# Fitting a nanobody to Mobile mystery protein B

The surface this nanobody covers on Mobile mystery protein B combines arginine-rich helices, small nonpolar patches and loops that offer hydrogen bonds. Every structure and every verdict on binding here comes from computation rather than measurement.

Target sequence: MNFILNHKLADGNSPIRRKEAEQVIPRISTMGELNEYEALNILQAREWAFSSRTMTSTNPLDEFYVRTLHSKMFDQVWKWTGKYRTNELNIGCDPAEIVQRIPQLLANAKYWLDHKTFPIDECMIRFHHQLVSKIHPFANGNGRHARMITDVIAVKHGQAEFSWGAGANLVTEARARAAYLAALRALDANENDVKSLLEFARS

Starting nanobody: QLQLVESGGGLVQAGGSMRLSCAASGTISAYIMGWHRQAPGKQRELVAKIIGDSTTYDDSVKGRFTISRDNTKNTVYLQMNSLKVEDTAVYYCAADDLDKGYWFYWGQGTQVTVSS

Modelled complex:
Amino acid sequence: MNFILNHKLADGNSPIRRKEAEQVIPRISTMGELNEYEALNILQAREWAFSSRTMTSTNPLDEFYVRTLHSKMFDQVWKWTGKYRTNELNIGCDPAEIVQRIPQLLANAKYWLDHKTFPIDECMIRFHHQLVSKIHPFANGNGRHARMITDVIAVKHGQAEFSWGAGANLVTEARARAAYLAALRALDANENDVKSLLEFARS
Amino acid sequence: QLQLVESGGGLVQAGGSMRLSCAASGTISAYIMGWHRQAPGKQRELVAKIIGDSTTYDDSVKGRFTISRDNTKNTVYLQMNSLKVEDTAVYYCAADDLDKGYWFYWGQGTQVTVSS
Repeated sequence: MNFILNHKLADGNSPIRRKEAEQVIPRISTMGELNEYEALNILQAREWAFSSRTMTSTNPLDEFYVRTLHSKMFDQVWKWTGKYRTNELNIGCDPAEIVQRIPQLLANAKYWLDHKTFPIDECMIRFHHQLVSKIHPFANGNGRHARMITDVIAVKHGQAEFSWGAGANLVTEARARAAYLAALRALDANENDVKSLLEFARS
Repeated sequence: QLQLVESGGGLVQAGGSMRLSCAASGTISAYIMGWHRQAPGKQRELVAKIIGDSTTYDDSVKGRFTISRDNTKNTVYLQMNSLKVEDTAVYYCAADDLDKGYWFYWGQGTQVTVSS
């Protein structure tokens, strides 16, 4: 059925390009439905990522983990999951640079953590910012992916998960999203201005 | 759900100026905001975008167009100066979030016609 291709979605009057609609696995008619399917898939991915077996047998600073987590989060919703984007987006690096930049970021984050280059939460928050804002490696889901992988890294280092705005739903709560975006932009503008993002993440 | 409504389009003489407005139903600082345009027979193209205080422009409009926003009014503006006939198009306001990575919310568009 080509409902998505032939109709604006009920919420927000957003046209989905035909190619993007062809990549959605479940039948949907609204962006709210798409978000709900993604939320269910993400819950399953969380169970996998925080399971005792996964936590003891995998390394979240490994490139295969980065890609596998994204697939686990979205593979019941999108056909392209776990693959780096090939197109330019509004944020992030040139798609051709992703294959080089991801291993570099992972190596840098390992170095920061191993050598205590920054306080431990700051190491993880700087990793998060680089992943979601500077690289933005996937066609969709980068924010939720980057938050989950950062939480996995935190737990593996004996730290509590981040709260990301007092447990706010960053998909549905506009004020929390605005605070998150503002904090990312502050760090974009000044590499020393990590405080806003760190406070948001631990609030 | 973010709703976007453009206004300010119309007929203007070449060399003239016009200001478009995009009123949003919610907090625009939570999004990447942008203006696109679609001329007859052409593909829709990004004209300008704003992320925080950072702005980006298509080469064809640099120096002539300015995107800005007023977060207290949840409104995005496009100031268009030194207008040319080739600027004739339907102009769309759009918003993108970090998780989607593409222009997810769109207005209905406003027609700008530049006459010689």

Residues are numbered sequentially along each chain, not by an antibody scheme. CDR1, CDR2 and CDR3 are the nanobody's binding loops.

## 1. p.Phe104Leu

In the binder's CDR3, Phe104 rests against target Met31 and hydrogen-bonds through its backbone to target Ser14. What does leucine do here?

Result: The modelled interface holds steady, and the starting design stays. Leu104 only grazes the target. Binder Tyr102 gains contact with target Ile16 while binder Asp97 loses its salt bridge to target Arg177, so gains and losses may cancel.

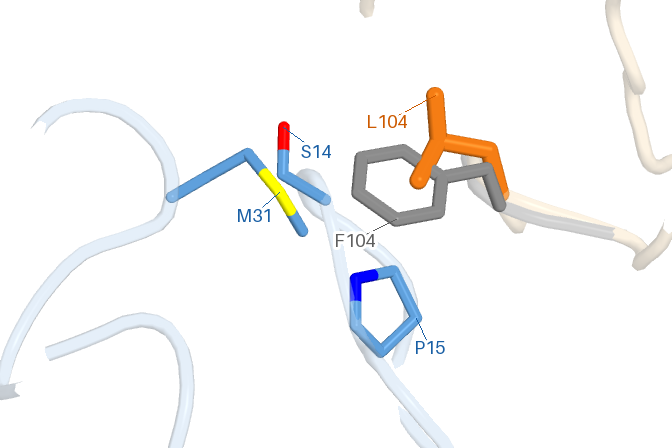
The p.Phe104Leu site, with the old side chain gray, the new one orange and target Ser14, Pro15 and Met31 blue. Throughout, dashed lines are the polar contacts of just the one model drawn; some don't hold up in repeat predictions, and the text doesn't count them.

## 2. p.Thr27Met

Thr27 in CDR1 just brushes target Ala174 and Ala178. How does the longer methionine fare?

Result: The modelled interface improves greatly, making this the best design so far. Met27 lies against target Ala174 and Arg175, probably because its flexible, nonpolar chain reaches a helix surface that threonine cannot cover. The pose shifts, and the backbone of binder Ala30 gains a hydrogen bond to target Arg177.

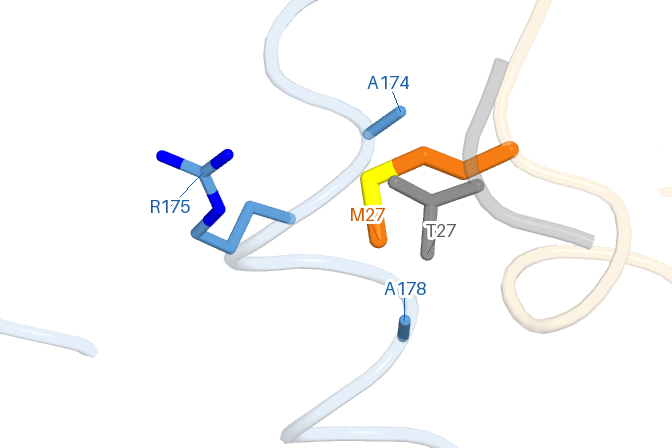
The p.Thr27Met site with target Ala174, Arg175 and Ala178.

## 3. p.Lys100Asn

Lys100 in CDR3 hydrogen-bonds to target Asn35 and Asn140 and forms a salt bridge with Glu38, but lies near the target's like-charged Arg144. What follows from a neutral asparagine?

Result: The modelled interface deteriorates, so lysine stays. Asn100 keeps only the backbone bond to Asn140. Losing the Asn35 and Glu38 interactions seems to outweigh any relief from repulsion in this setting.

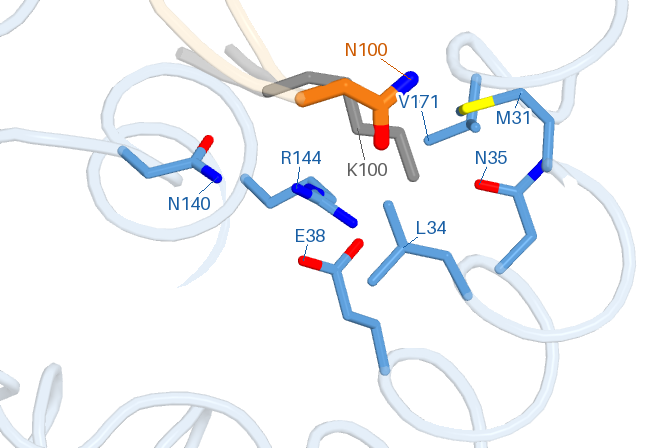
The p.Lys100Asn site with target Asn35, Glu38, Asn140 and Arg144.

## 4. p.Thr56Ser/p.Lys100Phe/p.Phe104Leu

Thr56 in CDR2 has no lasting target contact, Lys100 pairs with target Glu38, and Phe104 now touches target Ile16 and Met31. What if all three change?

Result: This combination makes the modelled interface deteriorate and is dropped. Phe100 meets target Arg17, Met31, Leu34 and Asn140, while Ser56 and Leu104 make little or no contact. The shifted pose loses contacts from binder Lys49 and Tyr102 to target Asn90. The ring's packing may not repay these losses and the missing salt bridge.

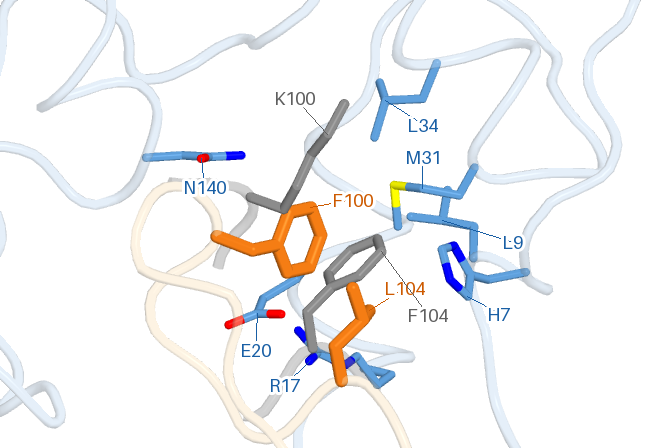
The p.Lys100Phe/p.Phe104Leu sites with target Arg17, Met31, Leu34 and Asn140.

## 5. p.Ala30Phe/p.Ile32Val/p.Lys100Phe

In CDR1, Ala30 nestles against target Ala174, Arg177 and Ala178, and Ile32 touches target Asn90. What happens when they change along with Lys100, the partner of target Glu38?

Result: The modelled interface deteriorates sharply, and nothing is kept. No reliable pose emerges. A ring at position 30 may crowd the helix, though the substitutions cannot be judged separately.

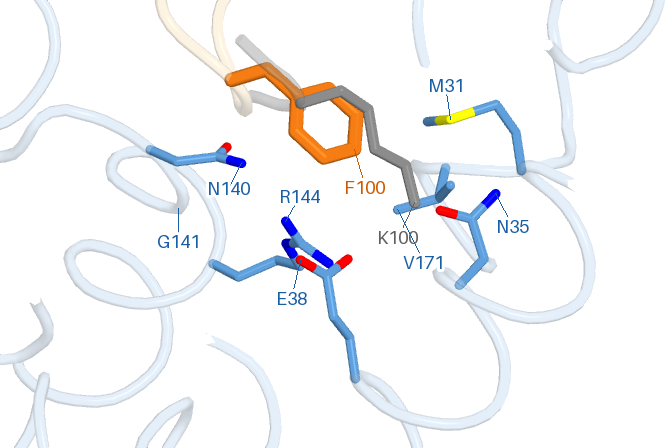
The p.Lys100Phe site with target Asn35, Glu38 and Asn140.

## 6. p.Asp99Glu/p.Lys100Asn/p.Phe104Val

Binder Asp99 hydrogen-bonds to target Gly141 and pairs with Arg144. Lys100 engages target Asn35, Glu38 and Asn140, and Phe104 touches target Ile16 and Met31. How does this reworking of CDR3 turn out?

Result: The modelled interface improves by a wide margin, and all three substitutions join Met27 in the best design so far. In a shifted pose, Glu99 forms a salt bridge with target Arg147, leans on Val171 and bonds through its backbone to Arg144. Asn100 and Val104 only skim the target. Glutamate's extra reach is a plausible cause, although this design alone cannot show it.

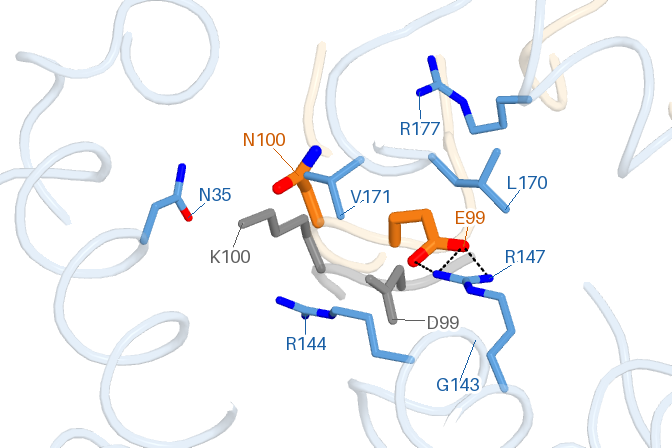
The p.Asp99Glu/p.Lys100Asn sites with target Asn35, Arg144, Arg147 and Val171.

## 7. p.Tyr31Trp

Tyr31 in CDR1 lies against target Arg177 and hydrogen-bonds to it. What does a larger aromatic side chain bring?

Result: The modelled interface deteriorates markedly, and tyrosine stays. Trp31 still touches Arg177 but makes no hydrogen bond, and binder Glu99 slips off target Val171 as the pose moves. Tyrosine probably suits this arginine by offering both a ring and a hydrogen-bond acceptor.

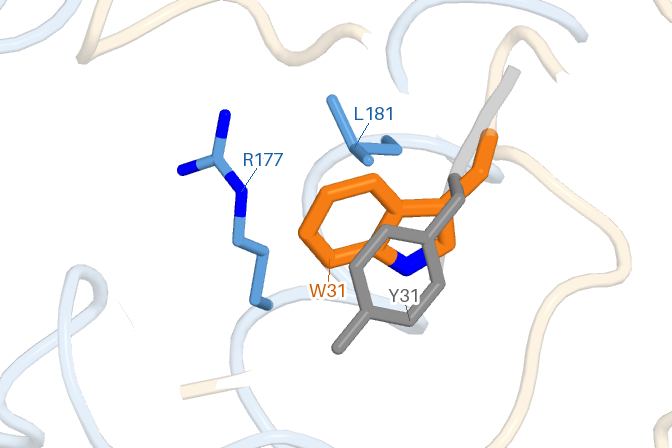
The p.Tyr31Trp site with target Arg177 and Leu181.

## 8. p.Met27Thr/p.Glu99Asp/p.Asn100Phe

Binder Met27 covers target Ala174 and Arg175, Glu99 reaches target Arg147 and Val171, and Asn100 makes only glancing contacts. What comes of shortening the first two and enlarging the third?

Result: The modelled interface deteriorates severely, and the design is set aside. The nanobody has no dependable placement. Lost reach at both 27 and 99 may be responsible, with the role of Phe100 unresolved.

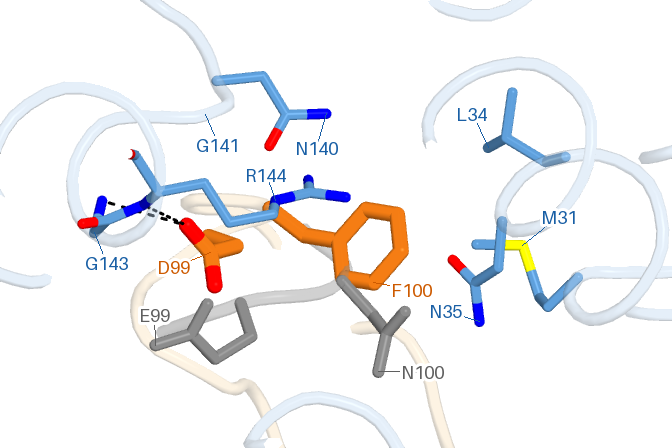
The p.Glu99Asp/p.Asn100Phe sites with target Met31, Asn140, Gly141 and Arg144.

## 9. p.Lys49Phe/p.Val104Leu/p.Tyr105Phe

Lys49 in CDR2 hydrogen-bonds to target Asn90, including its backbone. In CDR3, Val104 grazes target Asn6 and His7, and Tyr105 has no consistent partner. How does a more hydrophobic trio perform?

Result: The modelled interface deteriorates steeply, leaving no trustworthy pose, and none is retained. Phenylalanine cannot supply lysine's hydrogen bonds, which makes position 49 the likeliest cause, though an unproven one.

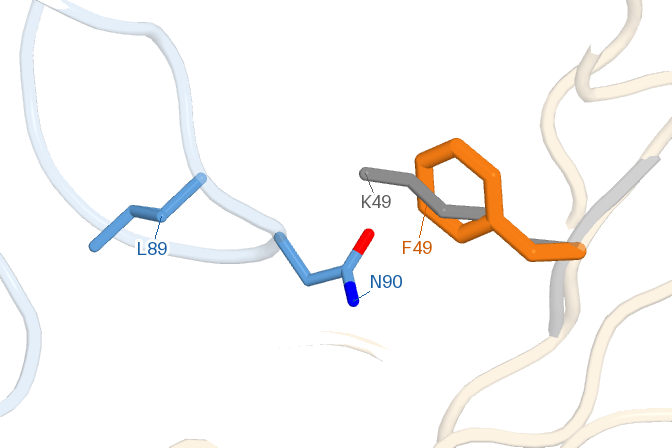
The p.Lys49Phe site, overlaid on the earlier pose, with target Leu89 and Asn90.

## 10. p.Met27Thr

Binder Met27 sits against target Ala174 and Arg175. What does restoring threonine do by itself?

Result: The modelled interface deteriorates, so methionine remains. Thr27 scarcely reaches Ala174, supporting the idea that the longer side chain helps by covering this helix.

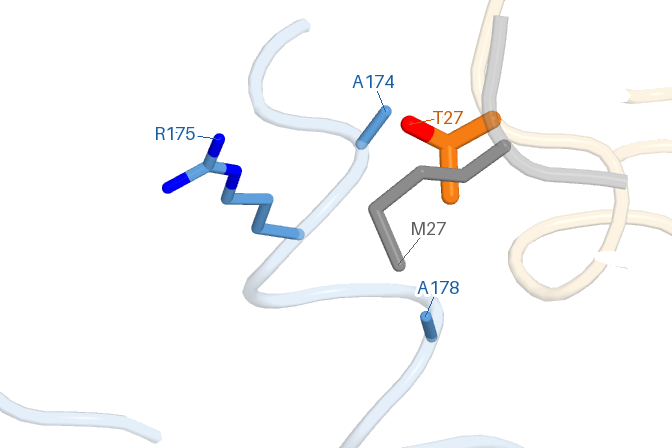
The p.Met27Thr site with target Ala174, Arg175 and Ala178.

## 11. p.Ala30Asp/p.Glu99Asp/p.Asn100Phe

Binder Ala30 fits against the helix carrying target Arg177, Glu99 pairs with target Arg147, and Asn100 lightly touches target Asn35, Asn140 and Val171. What do two aspartates and a phenylalanine do?

Result: With these, the modelled interface deteriorates heavily, and they are discarded. No pose is well defined. Burying a charge at position 30 could be costly even near an arginine, but the other substitutions may matter as much.

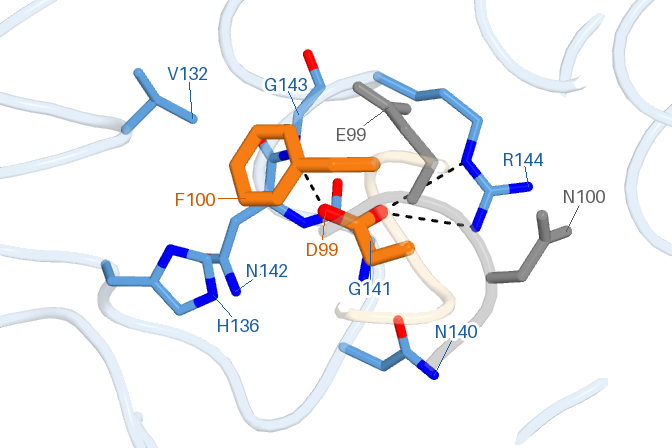
The p.Glu99Asp/p.Asn100Phe sites with target His136, Asn140 and Arg144.

## 12. p.Ala30Arg/p.Ile32Asn/p.Asp97Tyr

Binder Ala30 and Asp97 both contact target Arg177, while Ile32 meets target Asn90. What is the effect of changing CDR1 and CDR3 together in this way?

Result: The modelled interface deteriorates greatly, and the best design so far stands. With the pose uncertain, contacts cannot explain why. Arg30 might crowd and repel Arg177, just as a nearby negative charge is removed.

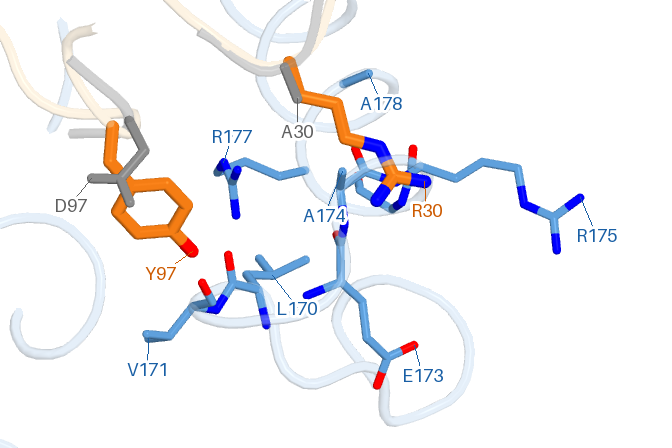
The p.Ala30Arg/p.Asp97Tyr sites, overlaid on the earlier pose, with target Ala174, Arg177 and Ala178.

## 13. p.Glu99Asp

Binder Glu99 engages target Arg144, Arg147 and Val171. What happens with the same charge on a chain one carbon shorter?

Result: The modelled interface deteriorates sharply, so glutamate stays. Asp99 forms salt bridges with target Arg144 and Arg147 and hydrogen-bonds to the backbone of Gly141, Gly143 and Arg144, contacts that hardly explain the decline. However, it loses Val171 and the pose shifts. Glutamate's length may let the whole nanobody sit more favorably.

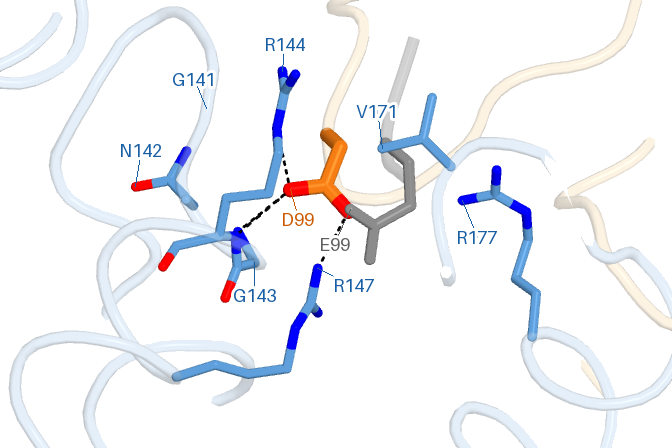
The p.Glu99Asp site with target Gly141, Arg144, Arg147 and Val171.

## 14. p.Val104Phe

Binder Val104 only brushes target Asn6 and His7. How does the original phenylalanine compare?

Result: The modelled interface is essentially unchanged, and valine is kept. Phe104 settles against target Leu9 in a shifted pose. This position's partners vary between designs, suggesting a peripheral role.

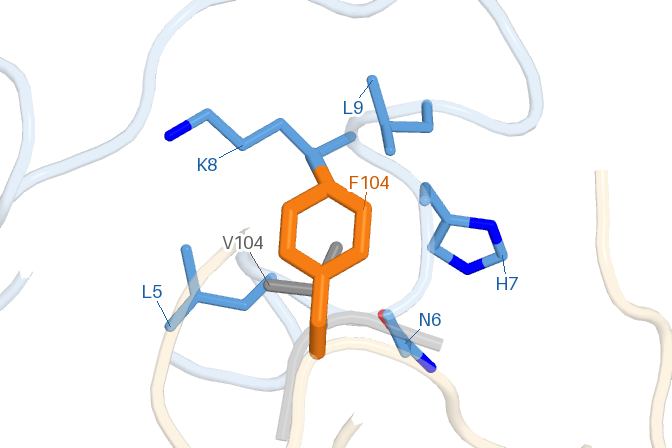
The p.Val104Phe site with target Asn6, His7 and Leu9.

## 15. p.Asp97Leu/p.Gly101Thr/p.Val104Leu

In CDR3, Asp97 rests on target Arg177, Gly101 skims target Asn140, and Val104 grazes target Asn6 and His7. What does added bulk do here?

Result: The modelled interface deteriorates, and the set is dropped. The pose moves, with Leu97 still on Arg177, Leu104 on target Met31 and Thr101 making faint contacts. Losing the charge beside Arg177 or glycine's flexibility could be the cost, but neither is tested alone.

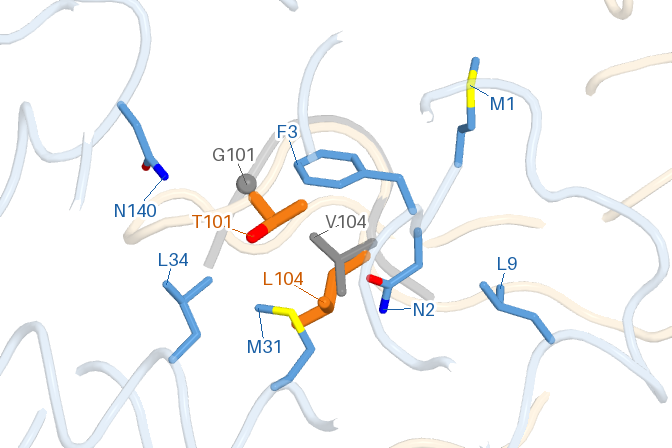
The p.Gly101Thr/p.Val104Leu sites with target Phe3, Met31, Leu34 and Asn140.

## 16. p.Ala30Asn

Binder Ala30 touches target Ala174, Arg177 and Ala178, and its backbone hydrogen-bonds to Arg177. How does asparagine fare on its own?

Result: The modelled interface deteriorates drastically, and alanine stays. No convincing pose remains. The site probably leaves little room beyond a methyl group, consistent with the designs carrying phenylalanine, aspartate or arginine there.

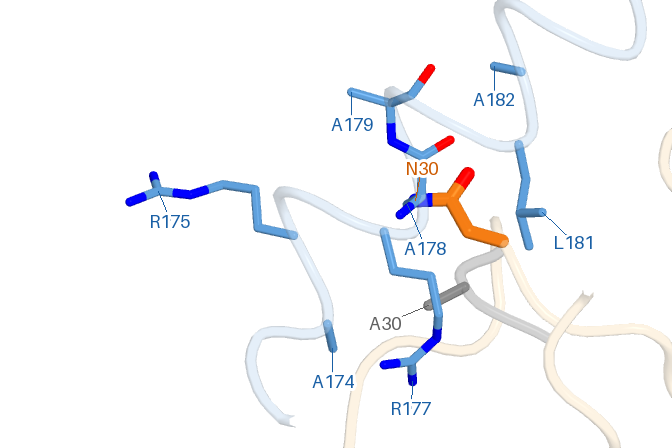
The p.Ala30Asn site, overlaid on the earlier pose, with target Ala174, Arg177 and Ala178.

## What does this target want from a binder?

The best design overall is design 6, carrying p.Thr27Met/p.Asp99Glu/p.Lys100Asn/p.Phe104Val. Its modelled interface is confidently predicted and greatly improved over the start.

Final nanobody: QLQLVESGGGLVQAGGSMRLSCAASGMISAYIMGWHRQAPGKQRELVAKIIGDSTTYDDSVKGRFTISRDNTKNTVYLQMNSLKVEDTAVYYCAADDLENGYWVYWGQGTQVTVSS

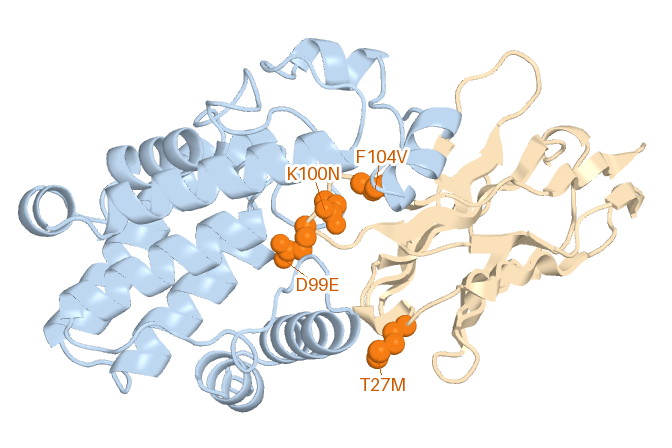
The final complex, with the target pale blue, the binder pale orange and side chains that differ from the start as orange spheres.

Along the target helix from Ala174 to Ala178, the predictions favor a binder with a long nonpolar methionine at 27, a small alanine at 30 and a hydrogen-bonding tyrosine at 31. At 99 they favor glutamate, which reaches both target Arg147 and Val171. Single substitutions support each preference.

Target Asn90 appears to be another anchor, hydrogen-bonded by binder Lys49 and Asp96 and surrounded by Ile32, Tyr102 and Trp103, although none of these is tested alone. Binder position 104 tolerates different nonpolar side chains. Asn100 is unfavorable by itself alongside Asp99, so its presence in the best design does not show that it helps.

The predictions argue against larger side chains at 30, tryptophan at 31, threonine at 27 and aspartate at 99. Less certainly, since the evidence comes from combined substitutions, they also disfavor phenylalanine at 49 or 100 and removing the negative charge at 97.